A nanobody against a type IV Mrr restriction endonuclease domain

The starting design is a nanobody that lies across a largely nonpolar face of its target, a bacterial protein containing a type IV Mrr restriction endonuclease domain.

Target: MGKGLEFQINQHNKRIRKELHKRLHAMDATEFEQFVGHRLLADLGFEDIEVTKRCKDGGIDVRGTLVVEEVIRIRMAVQVKKWKNNVGTETVQQVRGSLGTHEQGLIITTGDFSPRARAEAARPNAVPVALMNGEQLVAILADKQIGITRNSHDIFELVDADELADSSA

Starting nanobody: QVQLQESGGGLVQPGGSLRLSCIASGRTFDILVMGWFRQVPGKERTFVSGILWYNGDTYYVNSVKGRFTISRDRAKNTVYLQMNSLKPEDTAVYYCAALMKSILQTYWGQGTQVTVSS

Here is the predicted structure of the unmutated complex.
């Protein structure tokens, strides 16, 4: 019966993800941008990563090339927000206006996005801007074991006594 | 989240043609790349062709260049793979794939069998 153990493990893992999220919120903003650029995006397959200086309007913090299957190269412009509040429509519009030719946009926040921001990012006749919220960010970090390590342990369970008694089983 | 449904597979003789289709539904606005992979039993899934969703730029593995053509219809959320001059080595299960921009992860269809034999 692993139901109680599984529940405890899930509760533990939920607490760890919540703690990682708190640590992201607590990072210095400049340090967070460097972390996103050089740790997260690099591990996700970005090359030629540039973490840009904060002197530009429009808020693009990281540029790089996403390389897919060693063949597809996609120039990406990424804005990084260390925010607890929802990102609004204006931020989406500013990112879209800051994209260069052949760039695609991504906004990463430690918080979330308003419903109107999500609608604006997906507007049919405009360049799409992808949106990654804090929960998605933490999930990706956990999956990639960035800031979290994974440990595995054997769980032994008995077979039914009938199976022990059955020499043919 | 996006759901992908392939169609168009089948049995064809060497030198023949097939056209695969894949319809996407769900969060289709978040698609960055759509493409095709193929898998022979006992081997890893390998890239065949891809198309950037917004601008239509196309990419091919060398072994299919000149024989396969990828295209898309954004109004129908559909990607196509026109496969011409098929060879027995093209026999595989073909999977539609969508790379999602916001999570940078790939979603897969269930696959469609393509068999090239006499």
């Amino acid at each position: 019966m692993g139901k109680g153990l599984e529940f405890q493990i899930n509760q533990h893992n939920k607490r760890i993800r919540k703690e990682l999220h708190k640590r992201l919120h607590a990072m210095d903003a400049t340090e967070f941008e460097q972390f996103v650029g050089h740790r997260l995006l690099a591990d996700l397959g970005f090359e030629d990563i540039e973490v840009t200086k904060r002197c530009k309007d429009g808020g693009i913090d990281v540029r790089g090339t996403l390389v897919v299957e060693e063949v597809i190269r996609i120039r990406m412009a990424v804005q990084v927000k260390k925010w607890k509040n929802n990102v609004g429509t204006e931020t989406v519009q500013q990112v879209r206006g800051s994209l260069g030719t052949h760039e695609q946009g991504l906004i990463i926040t430690t918080g979330d996005f308003s419903p109107r921001a999500r609608a604006e990012a997906a507007r049919p006749n405009a360049v799409p801007v992808a949106l990654m919220n804090g929960e998605q960010l933490v999930a990706i970090l956990a999956d990639k074991q960035i800031g979290i390590t994974r440990n595995s342990h054997d769980i032994f369970e008995l077979v039914d006594a009938d199976e022990l008694a059955d020499s043919s089983a | 989240q996006v759901q992908l449904q392939e169609s168009g597979g089948g049995l064809v003789q060497p030198g023949g043609s097939l056209r695969l289709s894949c319809i996407a539904s769900g969060r289709t606005f978040d698609i960055l790349v759509m493409g095709w992979f193929r898998q022979v039993p006992g081997k890893e899934r390998t890239f065949v062709s891809g198309i950037l969703w917004y601008n239509g730029d196309t990419y091919y593995v060398n072994s299919v260049k000149g024989r396969f053509t990828i295209s898309r219809d954004r109004a129908k959320n559909t990607v196509y793979l026109q496969m011409n001059s098929l060879k027995p080595e093209d026999t595989a299960v073909y999977y539609c794939a969508a790379l999602m921009k916001s999570i940078l992860q790939t979603y897969w269809g269930q696959g469609t069998q393509v068999t090239v034999s006499s």

Numbering runs sequentially along each chain, without an antibody scheme. The nanobody's framework and CDR2 cover the target's Glu69 and the strand from Val71 to Ile74, and CDR2 also reaches the loop at Ala126 to Pro128. CDR3 stretches from target Val68 past Ala130 and Leu131 to Leu44 and Gln136, while CDR1 touches Ile74 and Ala122. Structures and outcomes are all computed, not measured, with each effect judged by comparing predicted interfaces. Each mutant is built on and compared with the reference, meaning the best design so far. Swapped residues are always the nanobody's.

The first mutant has glutamate in place of Tyr54, a CDR2 residue that rests on target Ala126, Val127 and Pro128. It ranks about the same as the reference and is not kept. Of those contacts, glutamate retains only Pro128, which suggests that full coverage of this loop is dispensable here.

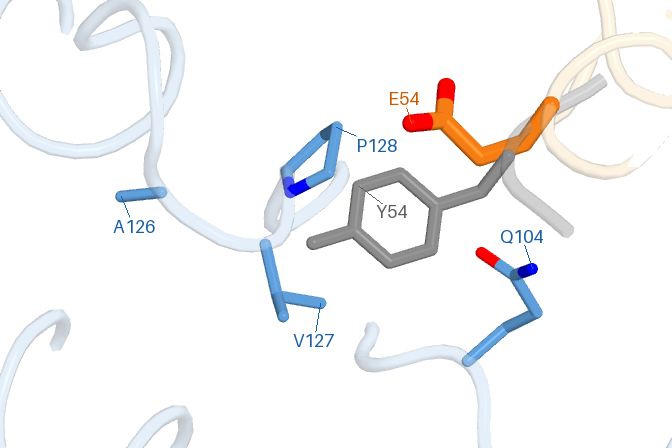
Glutamate in place of Tyr54 near target Ala126, Val127 and Pro128, with the old side chain gray, the new one orange and target residues blue. In every panel, a dashed line is a polar contact in that particular model; the discussion ignores those that don't recur across predictions.

In CDR1, tyrosine goes in place of Phe29, whose ring lies against target Ala122. The ranking is essentially unchanged, and the reference stays. Tyrosine finds no lasting partner on the target, so the contact with the small alanine seems to be worth little.

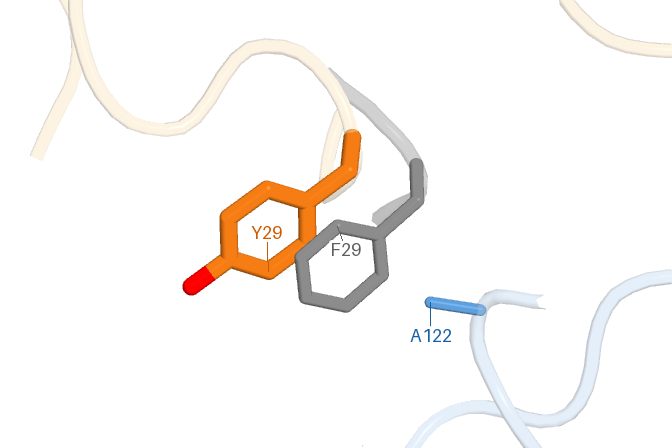
Tyrosine in place of Phe29, with target Ala122.

A CDR3 mutant puts valine in place of both Leu99, which touches target Val68, and Leu104, which sits on target Leu44 and Phe46. It ranks worse and is dropped. Val99 only grazes Val68, and Val104 meets Ile140 instead of the old partners. Nanobody Ile103 shifts from target Gln136 to Leu44, and Tyr54 and Tyr59 gain hydrogen bonds to the target backbone. The shorter side chains probably fill these nonpolar sites less well, though neither swap can be blamed individually.

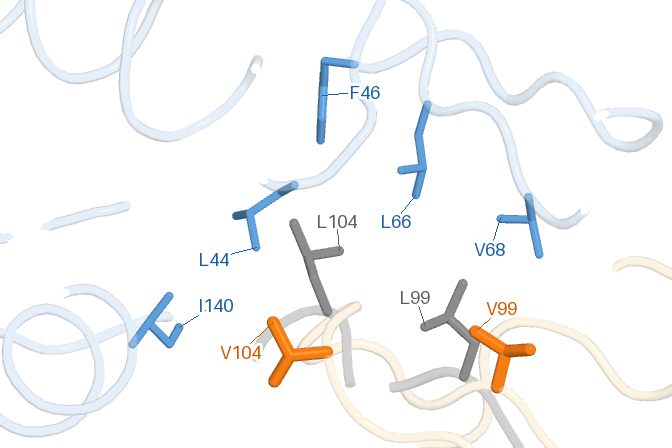
Valine in place of Leu99 and Leu104, with target Leu44, Phe46, Val68 and Ile140.

Next comes serine in place of Phe29, the ring on target Ala122. This mutant ranks level with the reference and is set aside. Serine has no persistent target contact, so even removing the ring altogether appears to cost little.

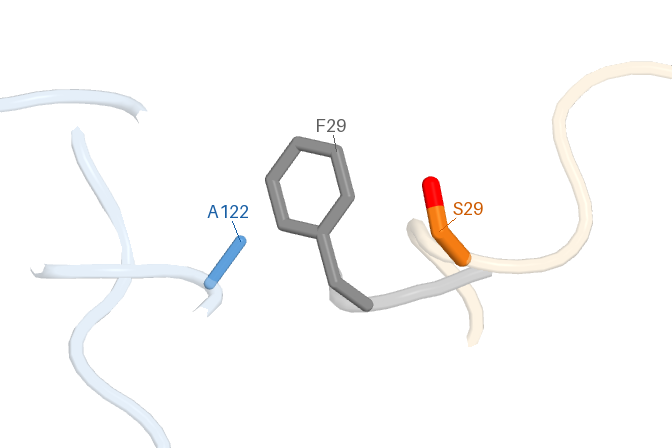
Serine in place of Phe29, beside target Ala122.

Isoleucine in place of Phe29 offers target Ala122 a branched nonpolar side chain. The mutant ranks neither better nor worse, and phenylalanine stays. Isoleucine does not settle on the target either. With aromatic, small polar and aliphatic replacements all alike, this position is probably peripheral.

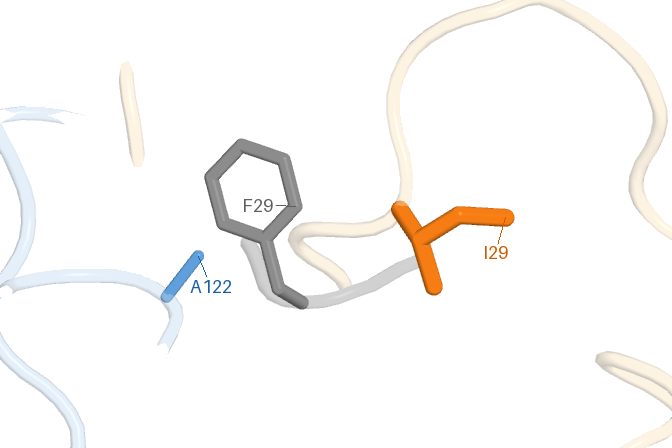
Isoleucine in place of Phe29, near target Ala122.

Glutamate in place of Gly50 adds a side chain where CDR2 just brushes target Ile72. The mutant ranks far worse and is discarded. No reliable binding pose is predicted. A likely reason is that glycine lets the target strand come close, leaving little room for a side chain, especially a charged one among nonpolar neighbors.

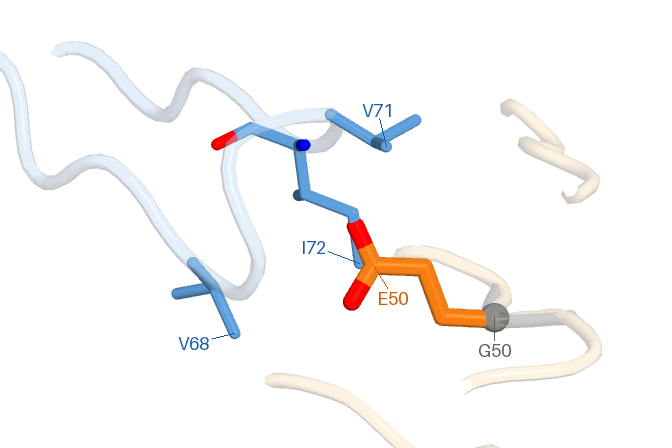
Glutamate in place of Gly50, laid onto the reference's pose, with target Val68, Val71 and Ile72.

Another mutant carries phenylalanine in place of Thr106, a CDR3 residue with no regular target contact. It ranks better and becomes the reference. The ring lies on target Val68, and nanobody Ser102 gains a hydrogen bond to target Gln136. The larger side chain probably buries nonpolar surface that threonine could not reach.

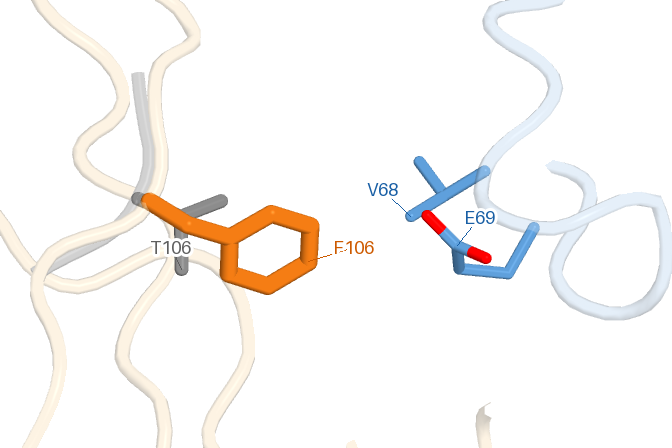
Phenylalanine in place of Thr106, with target Val68 and Glu69.

Aspartate in place of Tyr59 is paired with lysine in place of Gln105. The CDR2 tyrosine covers target Val71 and Ile72, while the CDR3 glutamine only skims target Asp143. This pair ranks far worse and is not kept. The prediction yields no dependable pose. Trading a ring for a short charged group against a nonpolar strand is a plausible cause, but the lysine may contribute.

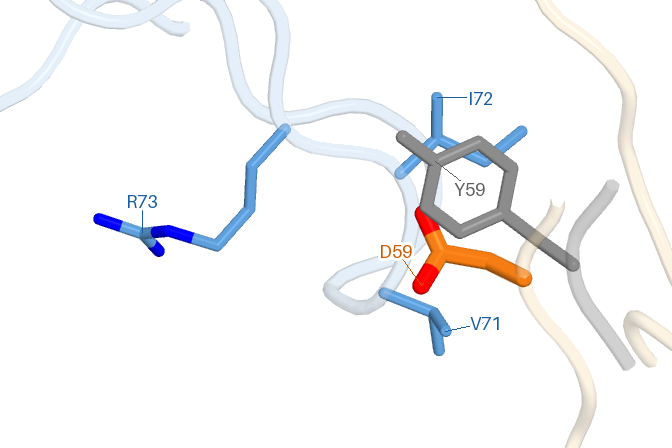
Aspartate in place of Tyr59, with target Val71, Ile72 and Arg73.

The next mutant has arginine in place of Tyr59, the ring over target Val71 and Ile72, and tyrosine in place of Ser102, which hydrogen bonds to target Gln136. It ranks far worse, so the reference stands. Here too the pose is uncertain. Both mutants lacking Tyr59 fare badly, which hints that the ring matters, but each has a second swap, and a bulky Tyr102 could crowd CDR3.

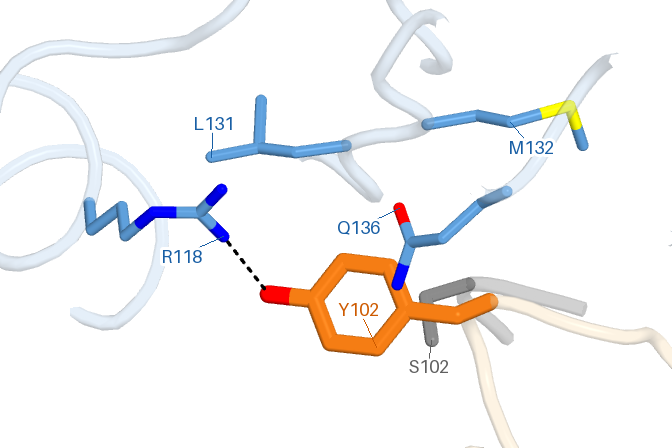
Tyrosine in place of Ser102, with target Leu131, Met132 and Gln136.

Methionine in place of Leu32, a CDR1 residue on target Ile74, comes with threonine in place of Ser102, the partner of target Gln136. Together they rank worse and are dropped. Methionine keeps Ile74 and adds target Met76, and nanobody Tyr54 gains contact with target Ala126. Threonine loses the hydrogen bond and sits only loosely by Leu131, Met132 and Gln136. That looser fit may outweigh the additions, although the two swaps cannot be separated.

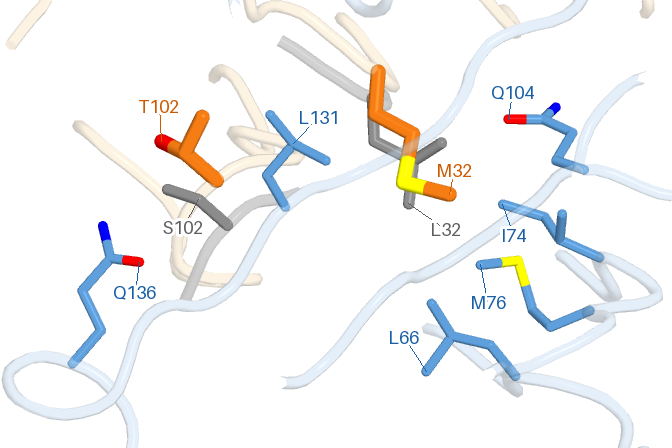
Methionine in place of Leu32 and threonine in place of Ser102, with target Ile74, Met76, Leu131 and Gln136.

Glutamate in place of Lys101 reverses the charge of a CDR3 residue that leans on target Ala130. The mutant ranks better and takes over as the reference. Glutamate touches target Met76 as well as Ala130. Elsewhere, nanobody Phe29 returns to target Ala122, and Ser102 loses its bond to Gln136. The shorter side chain may fit more snugly, but no salt bridge appears, and the contacts do not explain whether the charge helps.

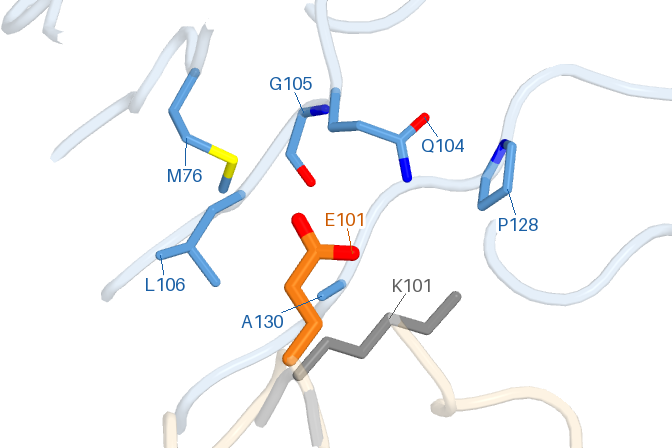
Glutamate in place of Lys101, with target Met76, Gln104 and Ala130.

In CDR2, histidine goes in place of Leu52, which rests on target Ile74. The two designs rank about equally, so leucine stays. Histidine holds on to Ile74 and reaches target Gln104, while nanobody Leu99 loses contact with target Val68. The gain and loss may simply cancel.

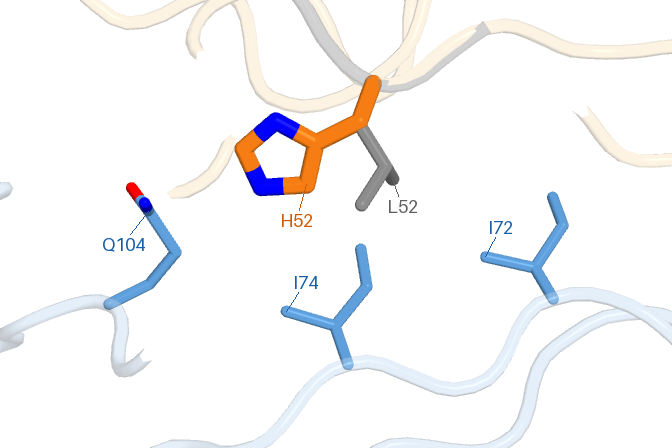
Histidine in place of Leu52, with target Ile72, Ile74 and Gln104.

Phenylalanine in place of Tyr54, now on target Val127 and Pro128, is combined with proline in place of Ser102, which lightly touches target Ala130, Leu131, Met132 and Gln136. This mutant ranks better, and both swaps enter the reference. Phe54 spreads along the loop from Asn125 to Pro128, and Pro102 settles on Leu131 and Met132. Nanobody Ile103 gains target Ile140, and Leu104 gains Leu66. CDR1 gives up contacts with target Ala122 and Gln104, and its Arg27 moves away from the like-charged target Arg118. Closer nonpolar packing probably helps, though the credit cannot be divided between the swaps.

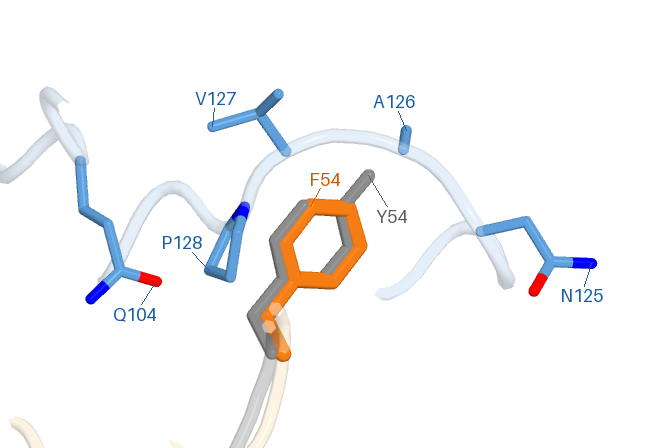
Phenylalanine in place of Tyr54, with target Asn125, Ala126, Val127 and Pro128.

Glycine in place of Pro102 removes the ring that sits on target Leu131 and Met132. The result ranks far worse, and proline stays. Glycine makes only glancing contact there, and nanobody Ile103 comes off target Ile140. Proline likely provides both a nonpolar surface and a stiff backbone that positions its neighbor, whereas glycine provides neither.

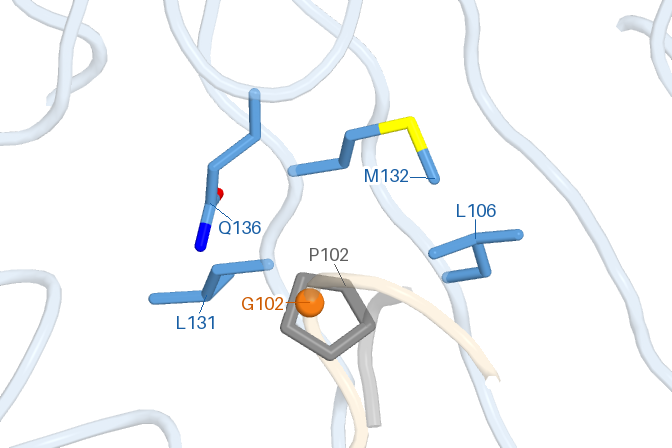
Glycine in place of Pro102, with target Leu131, Met132 and Gln136.

Threonine in place of Ile103 changes the CDR3 residue lying against target Ile140. The ranking hardly moves, and the swap is not kept. Threonine preserves the contact, perhaps because it branches like isoleucine and can still present a methyl group.

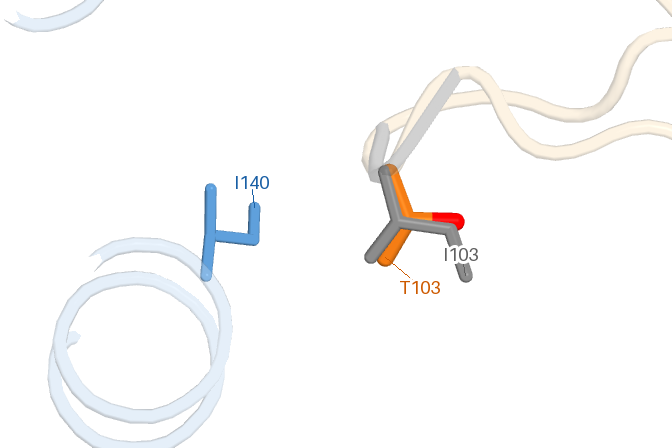
Threonine in place of Ile103, with target Ile140.

A CDR2 mutant joins histidine in place of Leu52, on target Ile74, with glycine in place of Asn55, which just reaches target His102. It ranks on a par with the reference, which stands. His52 touches Ile74 and hydrogen bonds to target Gln104, as does nanobody Glu101, while Gly55 has no lasting contact. Nanobody Phe29 regains target Ala122, and Phe54 loses Asn125. The new polar contacts seem to bring no net benefit.

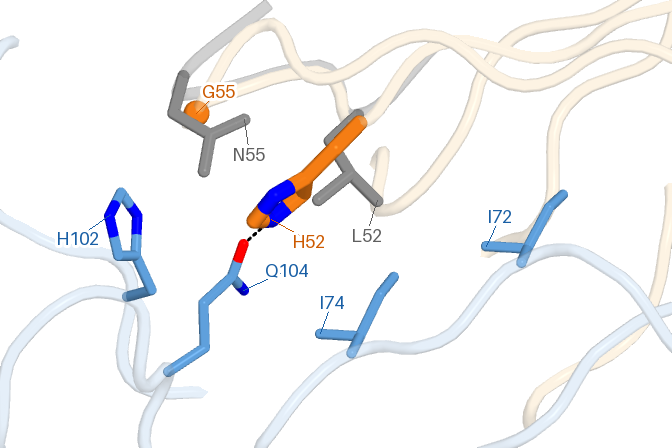
Histidine in place of Leu52 and glycine in place of Asn55, with target Ile74, His102 and Gln104.

Histidine in place of Leu52, against target Ile74, is then tried alone on this reference. It ranks about the same and is left out. His52 keeps Ile74, both it and Glu101 hydrogen bond to target Gln104, and nanobody Asn55 bonds to target His102. Such bonds may only repay the cost of taking polar groups out of water.

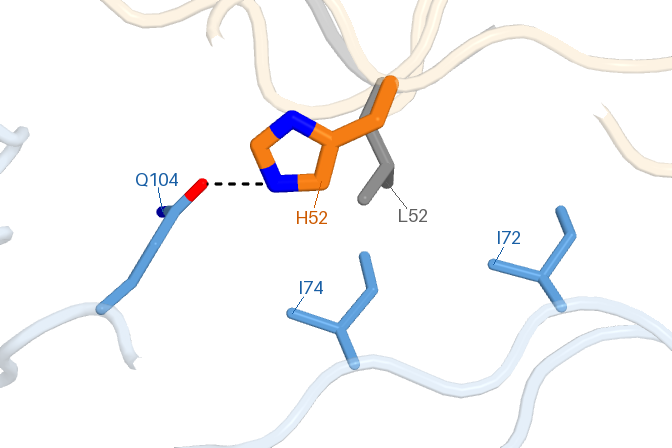
Histidine in place of Leu52, shown with target Ile72, Ile74 and Gln104.

Threonine in place of Gly50, next to target Ile72, is paired with arginine in place of Pro102, on target Leu131 and Met132. The mutant ranks far worse and is discarded. It has no trustworthy predicted pose. Either swap could be responsible, since threonine adds bulk at a seemingly tight spot and arginine trades proline's rigidity for a long charged chain.

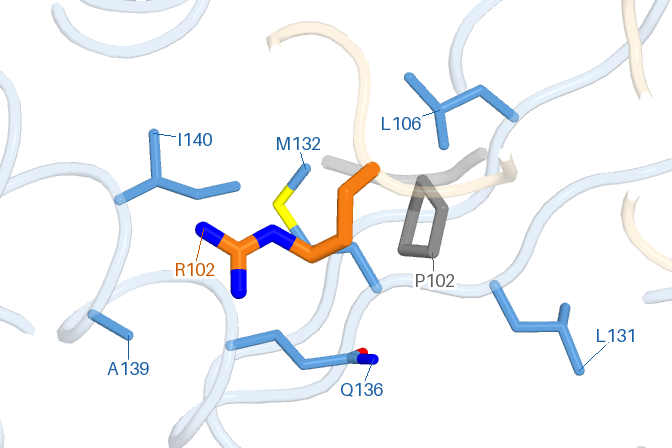
Arginine in place of Pro102, laid onto the reference's pose, with target Leu131, Met132, Gln136 and Ile140.

The best design overall carries Phe54, Glu101, Pro102 and Phe106. It ranks far better than the start, and its interface is predicted with confidence.

Final nanobody: QVQLQESGGGLVQPGGSLRLSCIASGRTFDILVMGWFRQVPGKERTFVSGILWFNGDTYYVNSVKGRFTISRDRAKNTVYLQMNSLKPEDTAVYYCAALMEPILQFYWGQGTQVTVSS

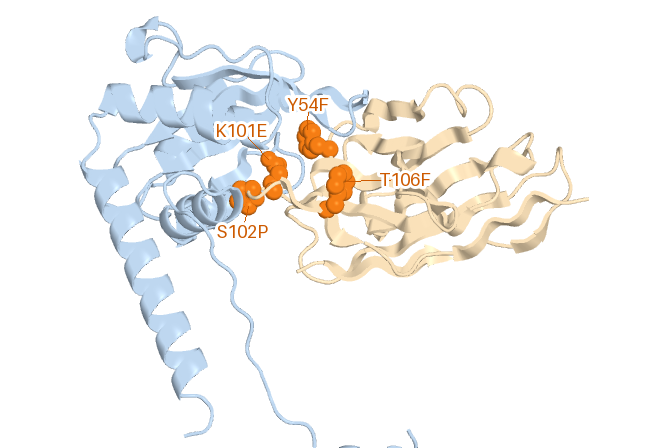
The final complex, with the target pale blue, the nanobody pale orange and side chains that differ from the start as orange spheres.

On this target, the predictions favor broad, close nonpolar contact. Nanobody Leu32, Val33, Phe37, Phe47, Leu52 and Tyr59 cover the target from Glu69 to Ile74, with Tyr59 also hydrogen bonding to the Arg73 backbone. Phe54 lines the target's Asn125 to Pro128 loop, though its individual value is unclear. In CDR3, the favored arrangement has Leu99 and an aromatic residue at 106 on target Val68, glutamate rather than lysine at 101 beside Ala130, proline at 102 on Leu131 and Met132, and Leu104 on Leu44 and Leu66.

Nanobody position 29 tolerates varied side chains, 52 accepts histidine and 103 accepts threonine, and extra hydrogen bonds to target Gln104 bring no predicted gain. The clearest things to avoid are glutamate at 50, where glycine is the safest choice, and glycine at 102. On evidence from paired swaps only, the predictions also discourage charged replacements for Tyr59, large side chains at 102, and shortening Leu99 and Leu104 together.